The target is a PDZ/DHR/GLGF domain protein from Gammaproteobacteria. Its site runs along a β-strand, with a glycine-rich loop at one end, a phenylalanine-bearing loop at the other and a helix alongside.

Target sequence: MKTIIAALILCFACTGYAGEKGSIGFSGDVAVDGFFNPEIASFKVKEVYADSPAEKAGLMAGDEVLAIEDCEIPGCDTDDAQELMERAPGEELRLKVKTKEGEEKDIVIKVGEPK

Starting nanobody: EVQLVESGGGLVQPGGSLRLSCAASGRTFGDFYLAWYRQAPGKGRELVAGIGPSGGTFYADSVKGRFTISRDNAKNTLYLQMNSLRPEDTAVYYCVARGGYIKFNNNGLRERIDYWGQGTLVTVSS

Co-folded model of the target and the binder:
């Protein structure tokens, strides 16, 4: 969702760029295909930080990210994925994940303040 | 950290052949996308050939059919077989390794790091 980013861009002359990246609260390993036009081949959650937005949303270590918003994995361009995950505090980030047990679920993370 | 050392360059007549090698130390090549770039005098660097971790290859149009890229992950070595060499192939040839994994840390994807060798000179002239 880019609506808030678009509003922040309209204020560009005052601040330069869209708002600050908020804290999402996990780390992950991202496999990338393609030398020229890199696409995400897989995105695995490595660690979910304690008391983080990701933990509160139910994300767990070992979950595999199948989509970032409407950008499906495998295939999601790394630049598109980066842009989609640049969320201001208070915005929501939707992930589709597959758990270690094979269950697919939607995770909605309310992005926190920058850390 | 990866250190890359190219070898096999030299002076060769048109129509001749050379085989370039690139040996890596530090980490193994297994997860890397590997490539050969070249830089002719007065020109920018251009991609010559690439090979992915799964063995898929890419060639610049100017070298298709004449050059063959290959990798030997057990020996941690990248190769470029150059046949039917032409004067326009004269350049410094660089080995490049680009990671097939990047990290996501809290709020962003980290940039991939490219490792470059120092280059080996290929001169094709009578």
């Amino acid at each position: 969702m880019k609506t808030i980013i678009a509003a922040l861009i309209l204020c560009f002359a005052c601040t330069g760029y869209a708002g600050e990246k908020g804290s999402i609260g996990f780390s992950g390993d991202v496999a990338v295909d393609g030398f020229f036009n890199p696409e995400i081949a897989s995105f695995k959650v490595k660690e979910v930080y304690a008391d983080s937005p990701a933990e509160k949303a139910g994300l767990m270590a070992g979950d595999e990210v199948l989509a970032i918003e409407d950008c499906e994995i495998p295939g999601c361009d790394t630049d598109d994925a980066q842009e989609l995950m640049e969320r201001a505090p208070g915005e929501e980030l939707r992930l589709k994940v597959k758990t270690k047990e094979g269950e697919e679920k939607d995770i909605v993370i309310k992005v926190g303040e920058p850390k | 950290e990866v250190q890359l050392v190219e070898s096999g360059g030299g002076l060769v007549q048109p129509g001749g052949s050379l085989r370039l090698s690139c040996a890596a130390s530090g980490r193994t090549f297994g997860d890397f996308y590997l490539a050969w770039y070249r830089q002719a005098p007065g020109k920018g660097r251009e991609l010559v050939a690439g090979i992915g971790p799964s063995g898929g290859t890419f060639y610049a149009d100017s070298v298709k059919g004449r050059f063959t890229i290959s990798r030997d992950n057990a020996k941690n070595t990248l190769y470029l077989q150059m046949n039917s060499l032409r004067p326009e192939d004269t350049a410094v040839y660089y080995c490049v390794a680009r990671g097939g994994y990047i990290k996501f840390n809290n709020n962003g994807l980290r940039e991939r790091i490219d490792y470059w060798g120092q280059g080996t000179l290929v001169t094709v002239s009578s």

All structures here are modeled, so every effect on binding is a prediction, not a measurement. Numbering is sequential along each chain and follows no antibody scheme.

The binder's CDR3 lies along the strand, where Gly100, Ile102 and Phe104 make backbone hydrogen bonds with target Val32, Val30 and Gly28. Binder Asn106 reaches the glycine-rich loop, while the nanobody's body surrounds target Phe35 and Phe36. Each round is built on and compared with the reference, the best design so far, initially the starting nanobody.

Round 1, Tyr33Asn + Asn107Gly, is expected to hurt badly. In the reference, binder Tyr33 lies against target Asp33, Gly34 and Phe35, and binder Asn107 rests on target Lys21. The variant cannot be placed reliably, so its contacts are unknown and neither swap can be singled out.

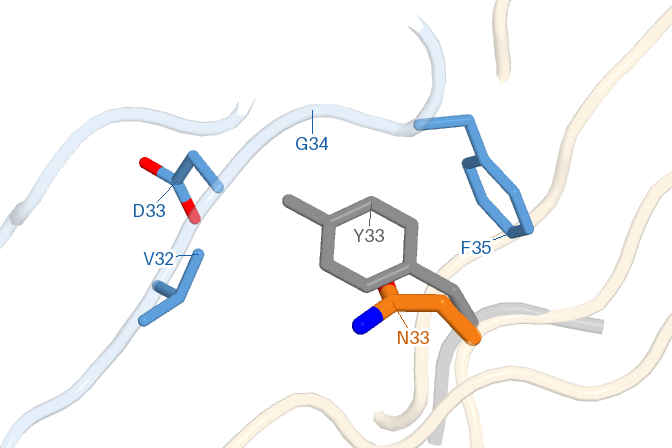
Tyr33Asn near target Val32 to Phe35, with the old side chain gray, the new one orange and target residues blue. Each close-up shows one of several predicted models, with close polar atoms joined by dashes; some don't hold up in repeat predictions, and the text doesn't count them.

In round 2, Ile102Phe + Phe104Gln comes out far behind in the prediction. Binder Ile102 normally touches target Val30 and Val32, and binder Phe104 sits among target Phe26, Phe43 and Met85. No dependable pose emerges. Glutamine plausibly suits that hydrophobic pocket poorly, and a ring at 102 may crowd the strand.

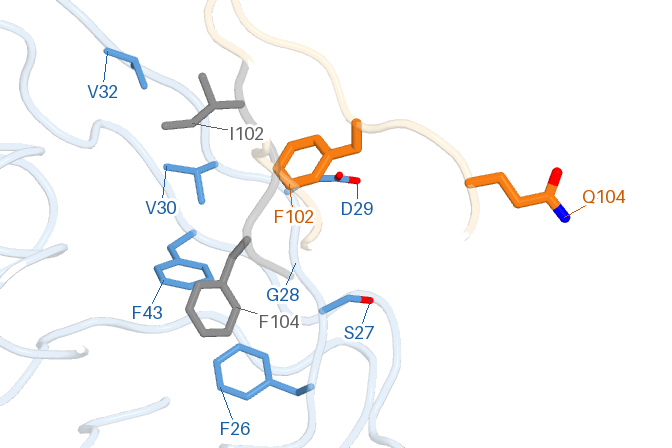
Ile102Phe + Phe104Gln laid onto the reference pose, by target Phe26, Val30, Val32 and Phe43.

Round 3 tries Phe58Trp + Arg98Asn, and the predicted effect is negative. Binder Phe58, in CDR2, contacts target Phe36, while binder Arg98 lies against target Phe35 and hydrogen-bonds to its backbone. Asparagine may be too short to do the same, though the variant's placement is uncertain.

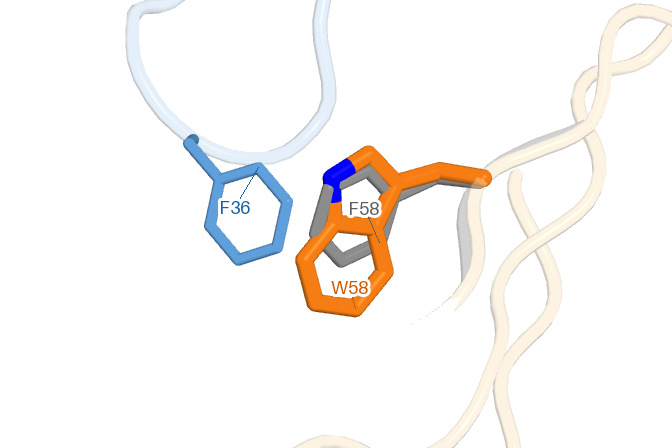
Phe58Trp overlaid on the reference pose beside target Phe36.

Round 4, Gly100Ser + Phe104Leu + Asn107Gly, is expected to give a much weaker binder. The swaps affect the backbone pairing with target Val32, the pocket and the contact with target Lys21. Leucine is hydrophobic but may fill the pocket less well than a ring; without a trustworthy pose, that remains a guess.

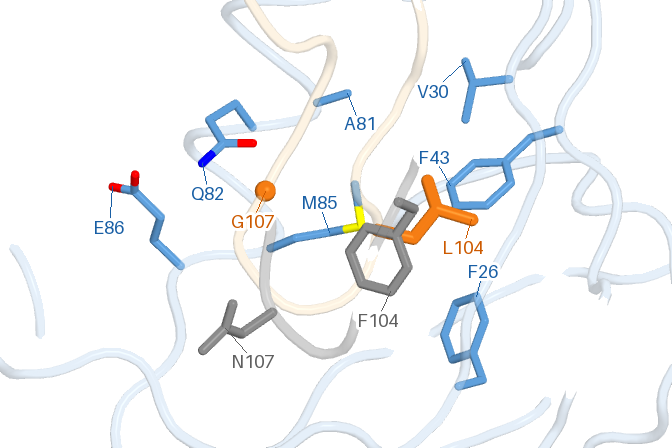
Phe104Leu + Asn107Gly laid onto the reference pose, with target Phe26, Phe43, Gln82 and Met85.

In round 5, Arg98Tyr + Gly100Leu is predicted to destabilize the complex. The variant has no well-defined position. Tyrosine may not reproduce the arginine's hydrogen bond to target Phe35, and leucine adds bulk where the binder backbone meets target Val32.

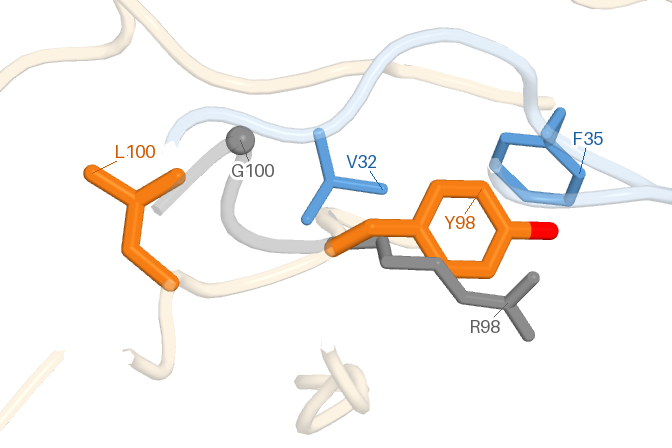
Arg98Tyr + Gly100Leu superimposed on the reference pose near target Val32 and Phe35.

Round 6, Phe58Val + Gly100Asn + Tyr101Phe, comes out about level in the prediction and is not kept. Binder Asn100 retains the backbone bond to target Val32, and binder Phe101 still covers target Ala31, suggesting that the tyrosine hydroxyl is dispensable. Binder Val58 only grazes target Phe36. New hydrogen bonds elsewhere, such as binder Arg112 to the target Phe35 backbone, may compensate.

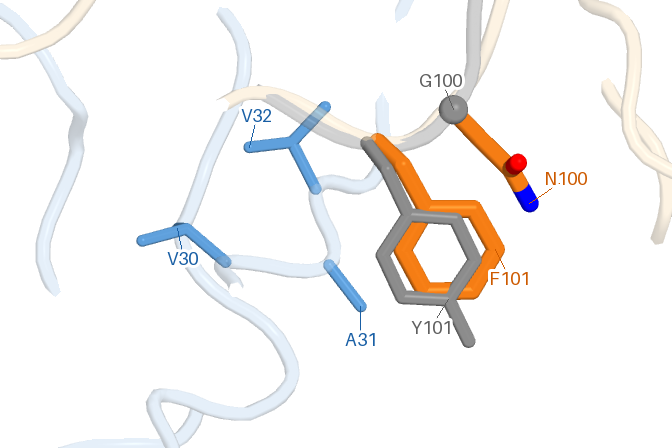
Gly100Asn + Tyr101Phe along target Val30, Ala31 and Val32.

Round 7 brings Tyr101Val + Lys103Ile, which is expected to hurt. In the reference, binder Lys103 forms a salt bridge with target Asp29, although it is also near the like charge of target Lys46. Losing the bridge may outweigh any relief from repulsion, and valine offers target Ala31 less surface. The new pose is too uncertain to check either idea.

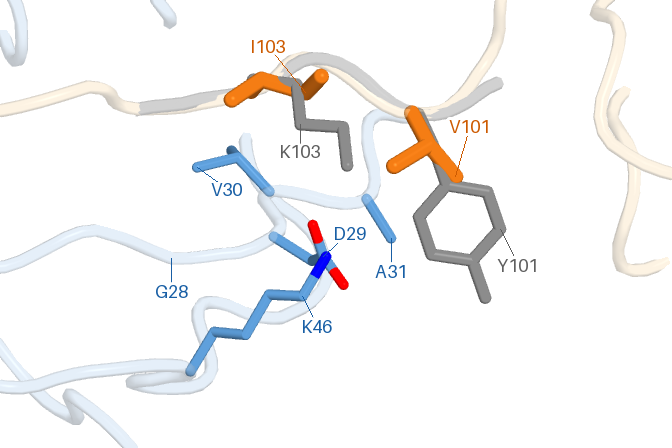
Tyr101Val + Lys103Ile with target Asp29, Ala31 and Lys46.

For round 8, Asn106Asp + Asn107Gly, the predicted effect is roughly neutral, and the reference stays. Binder Asp106 keeps the hydrogen bonds to target Ser23 and the backbone of Ile24 and Gly25, but loses the backbone pairing and the contact with target Tyr49. Binder Gly107 hardly reaches target Lys21. Glycine is tolerated here, so its role in rounds 1 and 4 probably depends on the accompanying swaps.

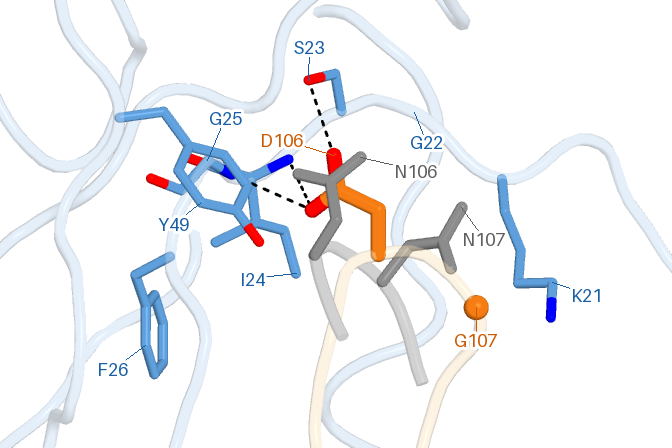
Asn106Asp + Asn107Gly beside target Lys21 to Phe26 and Tyr49.

In round 9, Gly100Ser + Asn105His comes out ahead in the prediction, and both swaps enter the reference. Binder Asn105 only skims target Phe26, whereas the histidine hydrogen-bonds to target Tyr49. Binder Ser100 keeps the backbone bond to target Val32. The histidine's bond is a plausible source of the gain, but it is not tested alone, and the neighbors adjust: binder Asn107 gains a bond to target Gly22 as binder Asn106 loses its backbone pairing with target Ile24.

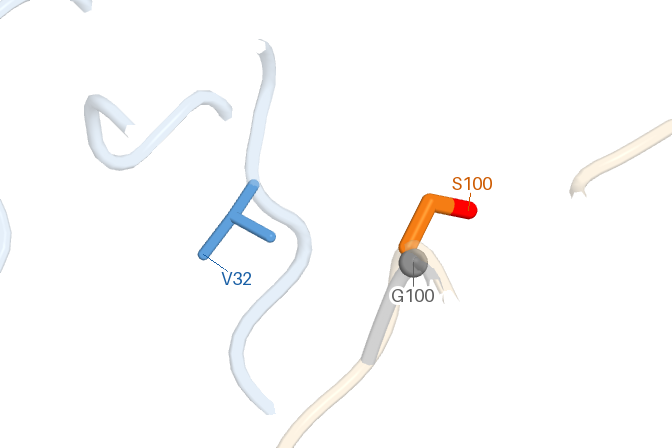
Gly100Ser opposite target Val32.

Round 10, Asn107Ala + Arg112Ile, is predicted to destabilize the complex severely. In this reference, binder Asn107 touches target Lys21 and Ile24 and bonds to the Gly22 backbone, while binder Arg112 bonds to the backbone of target Gly34 and Phe35. Neither new side chain can hydrogen-bond, which may loosen both ends of the interface, though no reliable structure shows it.

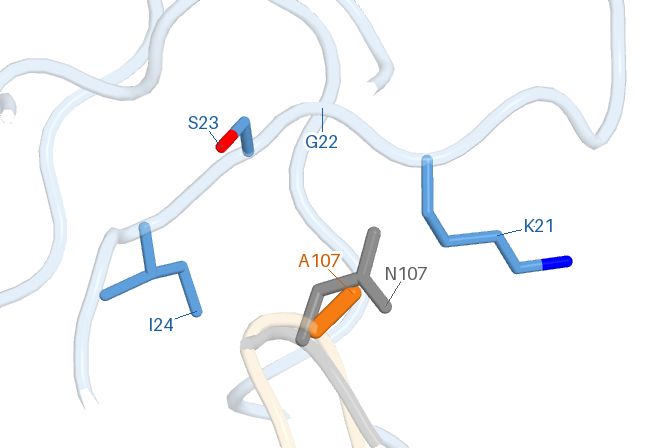
Asn107Ala next to target Lys21 to Ile24.

With Arg98Asn + Arg112Lys in round 11, the predicted effect is strongly negative. Both binder arginines normally bond to the target backbone at Phe35, and the variant's pose is unresolved. Lysine preserves the charge at 112, so that charge alone appears insufficient when position 98 is shortened too.

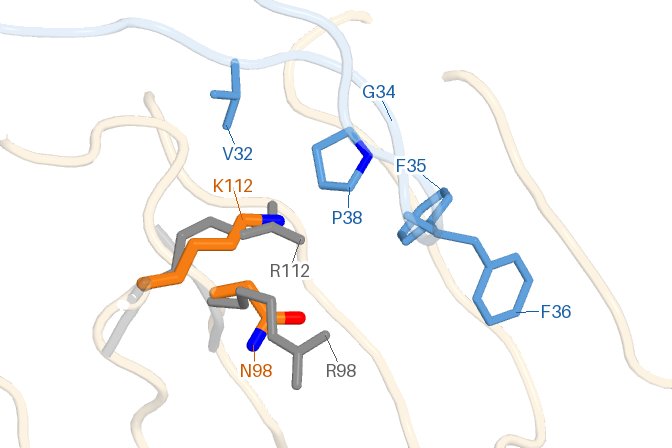
Arg98Asn + Arg112Lys around target Gly34, Phe35, Phe36 and Pro38.

Round 12, Phe58Ser + Phe104Gln + Asn106Tyr, falls far behind in the prediction. It removes the binder rings that meet target Phe36 and the pocket, and puts a bulky one where a small amide bonds to target Ser23. Any of these could contribute, and the variant cannot be positioned with confidence.

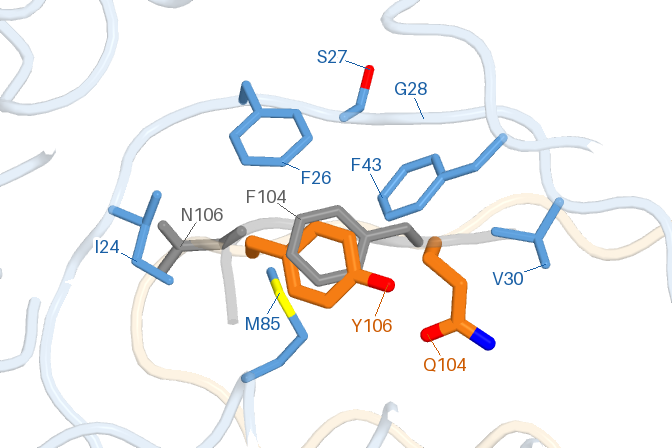
Phe104Gln + Asn106Tyr with target Ile24, Phe26, Phe43 and Met85.

In round 13, Tyr33Leu + Phe104Asn is expected to be a far weaker binder. Leucine cannot make a side-chain hydrogen bond to target Gly34, and asparagine is small and polar for the space between target Phe26, Phe43 and Met85. The new contacts are unknown, but the result matches the earlier rounds that replace binder Phe104.

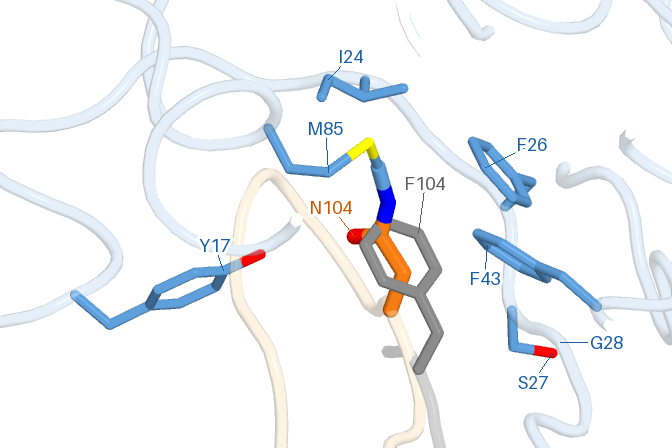
Phe104Asn among target Phe26, Gly28, Phe43 and Met85.

Round 14, Tyr33Asn + Phe58Asp + Tyr101Ile, is expected to help greatly and becomes the reference. Binder Asn33, in CDR1, bonds to the backbone of target Val32 as well as Gly34. Binder Asp58 still meets target Phe36, and binder Ile101, whose branched side chain suits a strand, covers target Asp29 along with Ala31. Binder Tyr37 and Val96 gain contact with target Phe35, and binder Ala60 with target Phe36, while binder Leu109 loses target Thr78 and Met85.

Smaller side chains may let the target loop settle closer to the nanobody's body. Tyr33Asn also appears in the large predicted loss of round 1, so it cannot be credited independently of its partners.

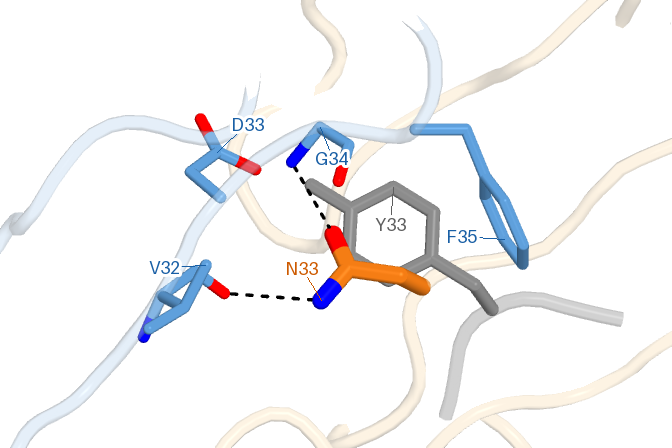
Tyr33Asn against target Val32, Asp33, Gly34 and Phe35.

Round 15 makes Arg98Phe + Arg112Ile, and the predicted effect is negative. Binder Phe98 still touches target Phe35, but binder Ile112 has no lasting contact where the arginine brushes target Val32 and Pro38. The pose shifts, and binder Asn33 loses its bonds to the target backbone. The arginines may therefore help hold the loop in register.

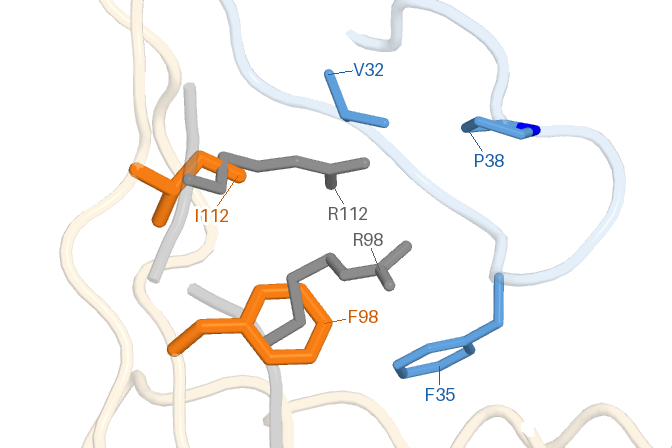
Arg98Phe + Arg112Ile near target Val32, Phe35 and Pro38.

In round 16, Pro53Ile + Asn106Asp is predicted to stabilize the complex, and both swaps are carried forward. Binder Pro53, in CDR2, scarcely reaches target Asp33. Isoleucine rests against that aspartate, and the backbones of binder Ile53 and Ser54 both hydrogen-bond to it. Proline has no backbone NH, so replacing it plausibly supplies a donor. Binder Asp106 keeps the asparagine's bonds but loses contact with target Tyr49, which makes CDR2 the likelier, though unproven, source of the gain.

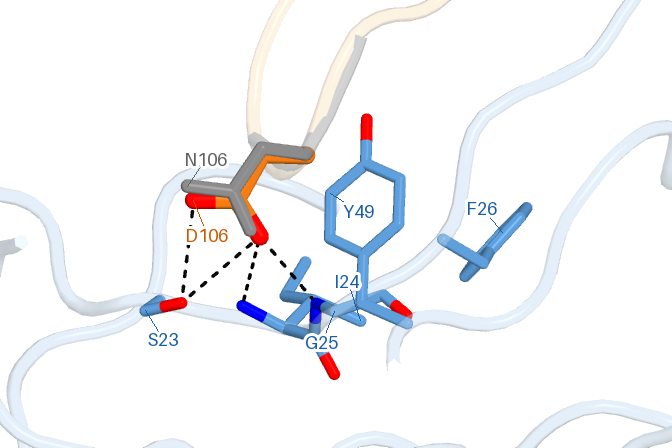
Asn106Asp with target Ser23 to Phe26 and Tyr49.

Round 17, Val96Ile + Phe104Gly + Asn107His, is expected to hurt a great deal. Binder Ile96 and His107 still touch target Phe35 and Lys21, respectively. Binder Gly104 keeps the backbone bond to target Gly28 but leaves the pocket empty, suggesting that strand pairing cannot substitute for the buried ring. Lost hydrogen bonds to target Gly22 and Ser23 may add to the cost.

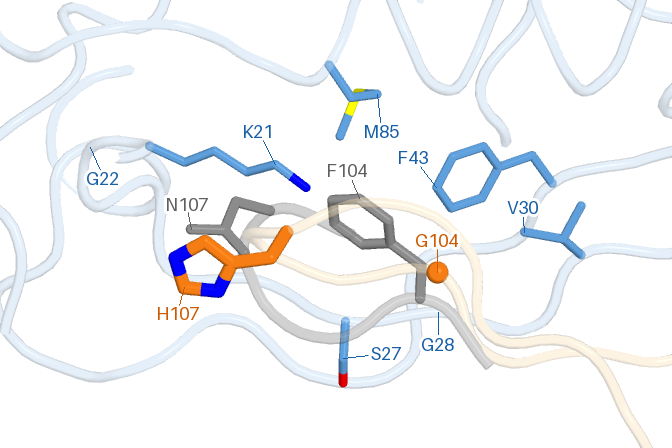
Phe104Gly + Asn107His with target Lys21, Gly28, Phe43 and Met85.

In round 18, Ile53Ala + Ile101Asn + Phe104Trp comes out behind in the prediction. Binder Ala53 keeps only the backbone bond to target Asp33, and binder Asn101 makes just glancing contact with the strand. Binder Trp104 reaches target Val30, Phe43 and Met85 but no longer Phe26, and binder Ile102 loses target Val30. The larger ring may displace its neighbor, though thinner packing at 53 and 101 could matter as much.

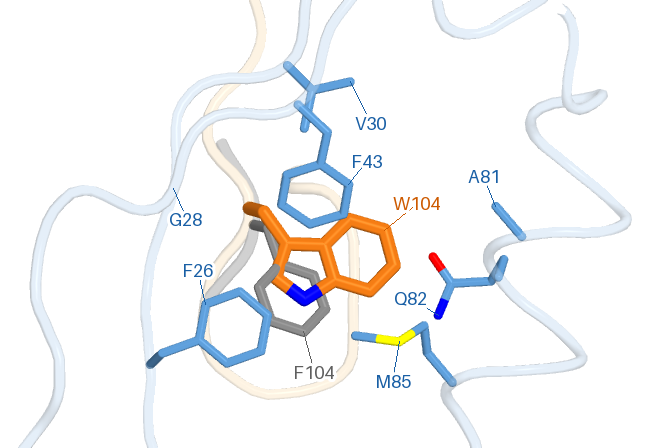
Phe104Trp among target Phe26, Val30, Phe43 and Met85.

The best design is the round 16 reference, Tyr33Asn + Pro53Ile + Phe58Asp + Gly100Ser + Tyr101Ile + Asn105His + Asn106Asp. Its interface is modeled with confidence, and it is expected to be a much stronger binder than the start.

Final sequence: EVQLVESGGGLVQPGGSLRLSCAASGRTFGDFNLAWYRQAPGKGRELVAGIGISGGTDYADSVKGRFTISRDNAKNTLYLQMNSLRPEDTAVYYCVARGSIIKFHDNGLRERIDYWGQGTLVTVSS

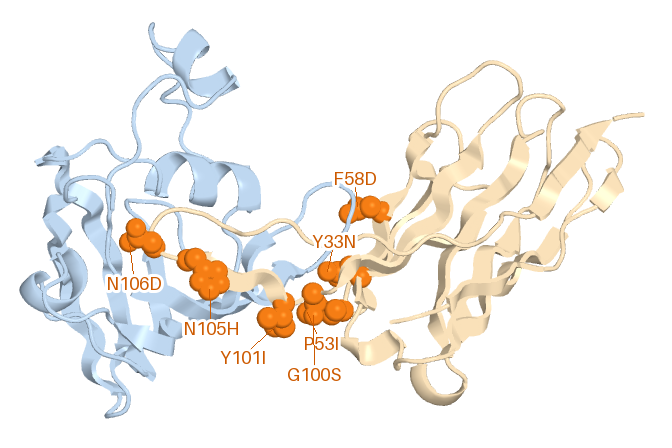
The final complex, with the target pale blue, the binder pale orange and side chains that differ from the start as orange spheres.

Against this target, the predictions favor a CDR3 that pairs its backbone with target Gly28, Val30 and Val32 and places binder Phe104 in the hydrophobic pocket. Every variant replacing that phenylalanine falls behind, the tryptophan one least, although all carry other swaps. Along the binder strand, the favored design has a small serine at 100, branched hydrophobic residues at 101 and 102, and a lysine at 103 facing target Asp29. Beyond it, binder His105 can bond to target Tyr49, and a compact asparagine or aspartate at 106 suits the glycine-rich loop.

At the other end, the predictions favor enclosing target Phe35 and Phe36 with binder Ala35, Tyr37, Leu47, Val96 and Arg98. They favor binder Asn33 and Asp58 in combination with Ile101, and a non-proline residue at 53 whose backbone can bond to target Asp33. They disfavor combinations that shrink position 104 or make it polar, remove the salt bridge at 103, or replace the binder's arginines at 98 and 112.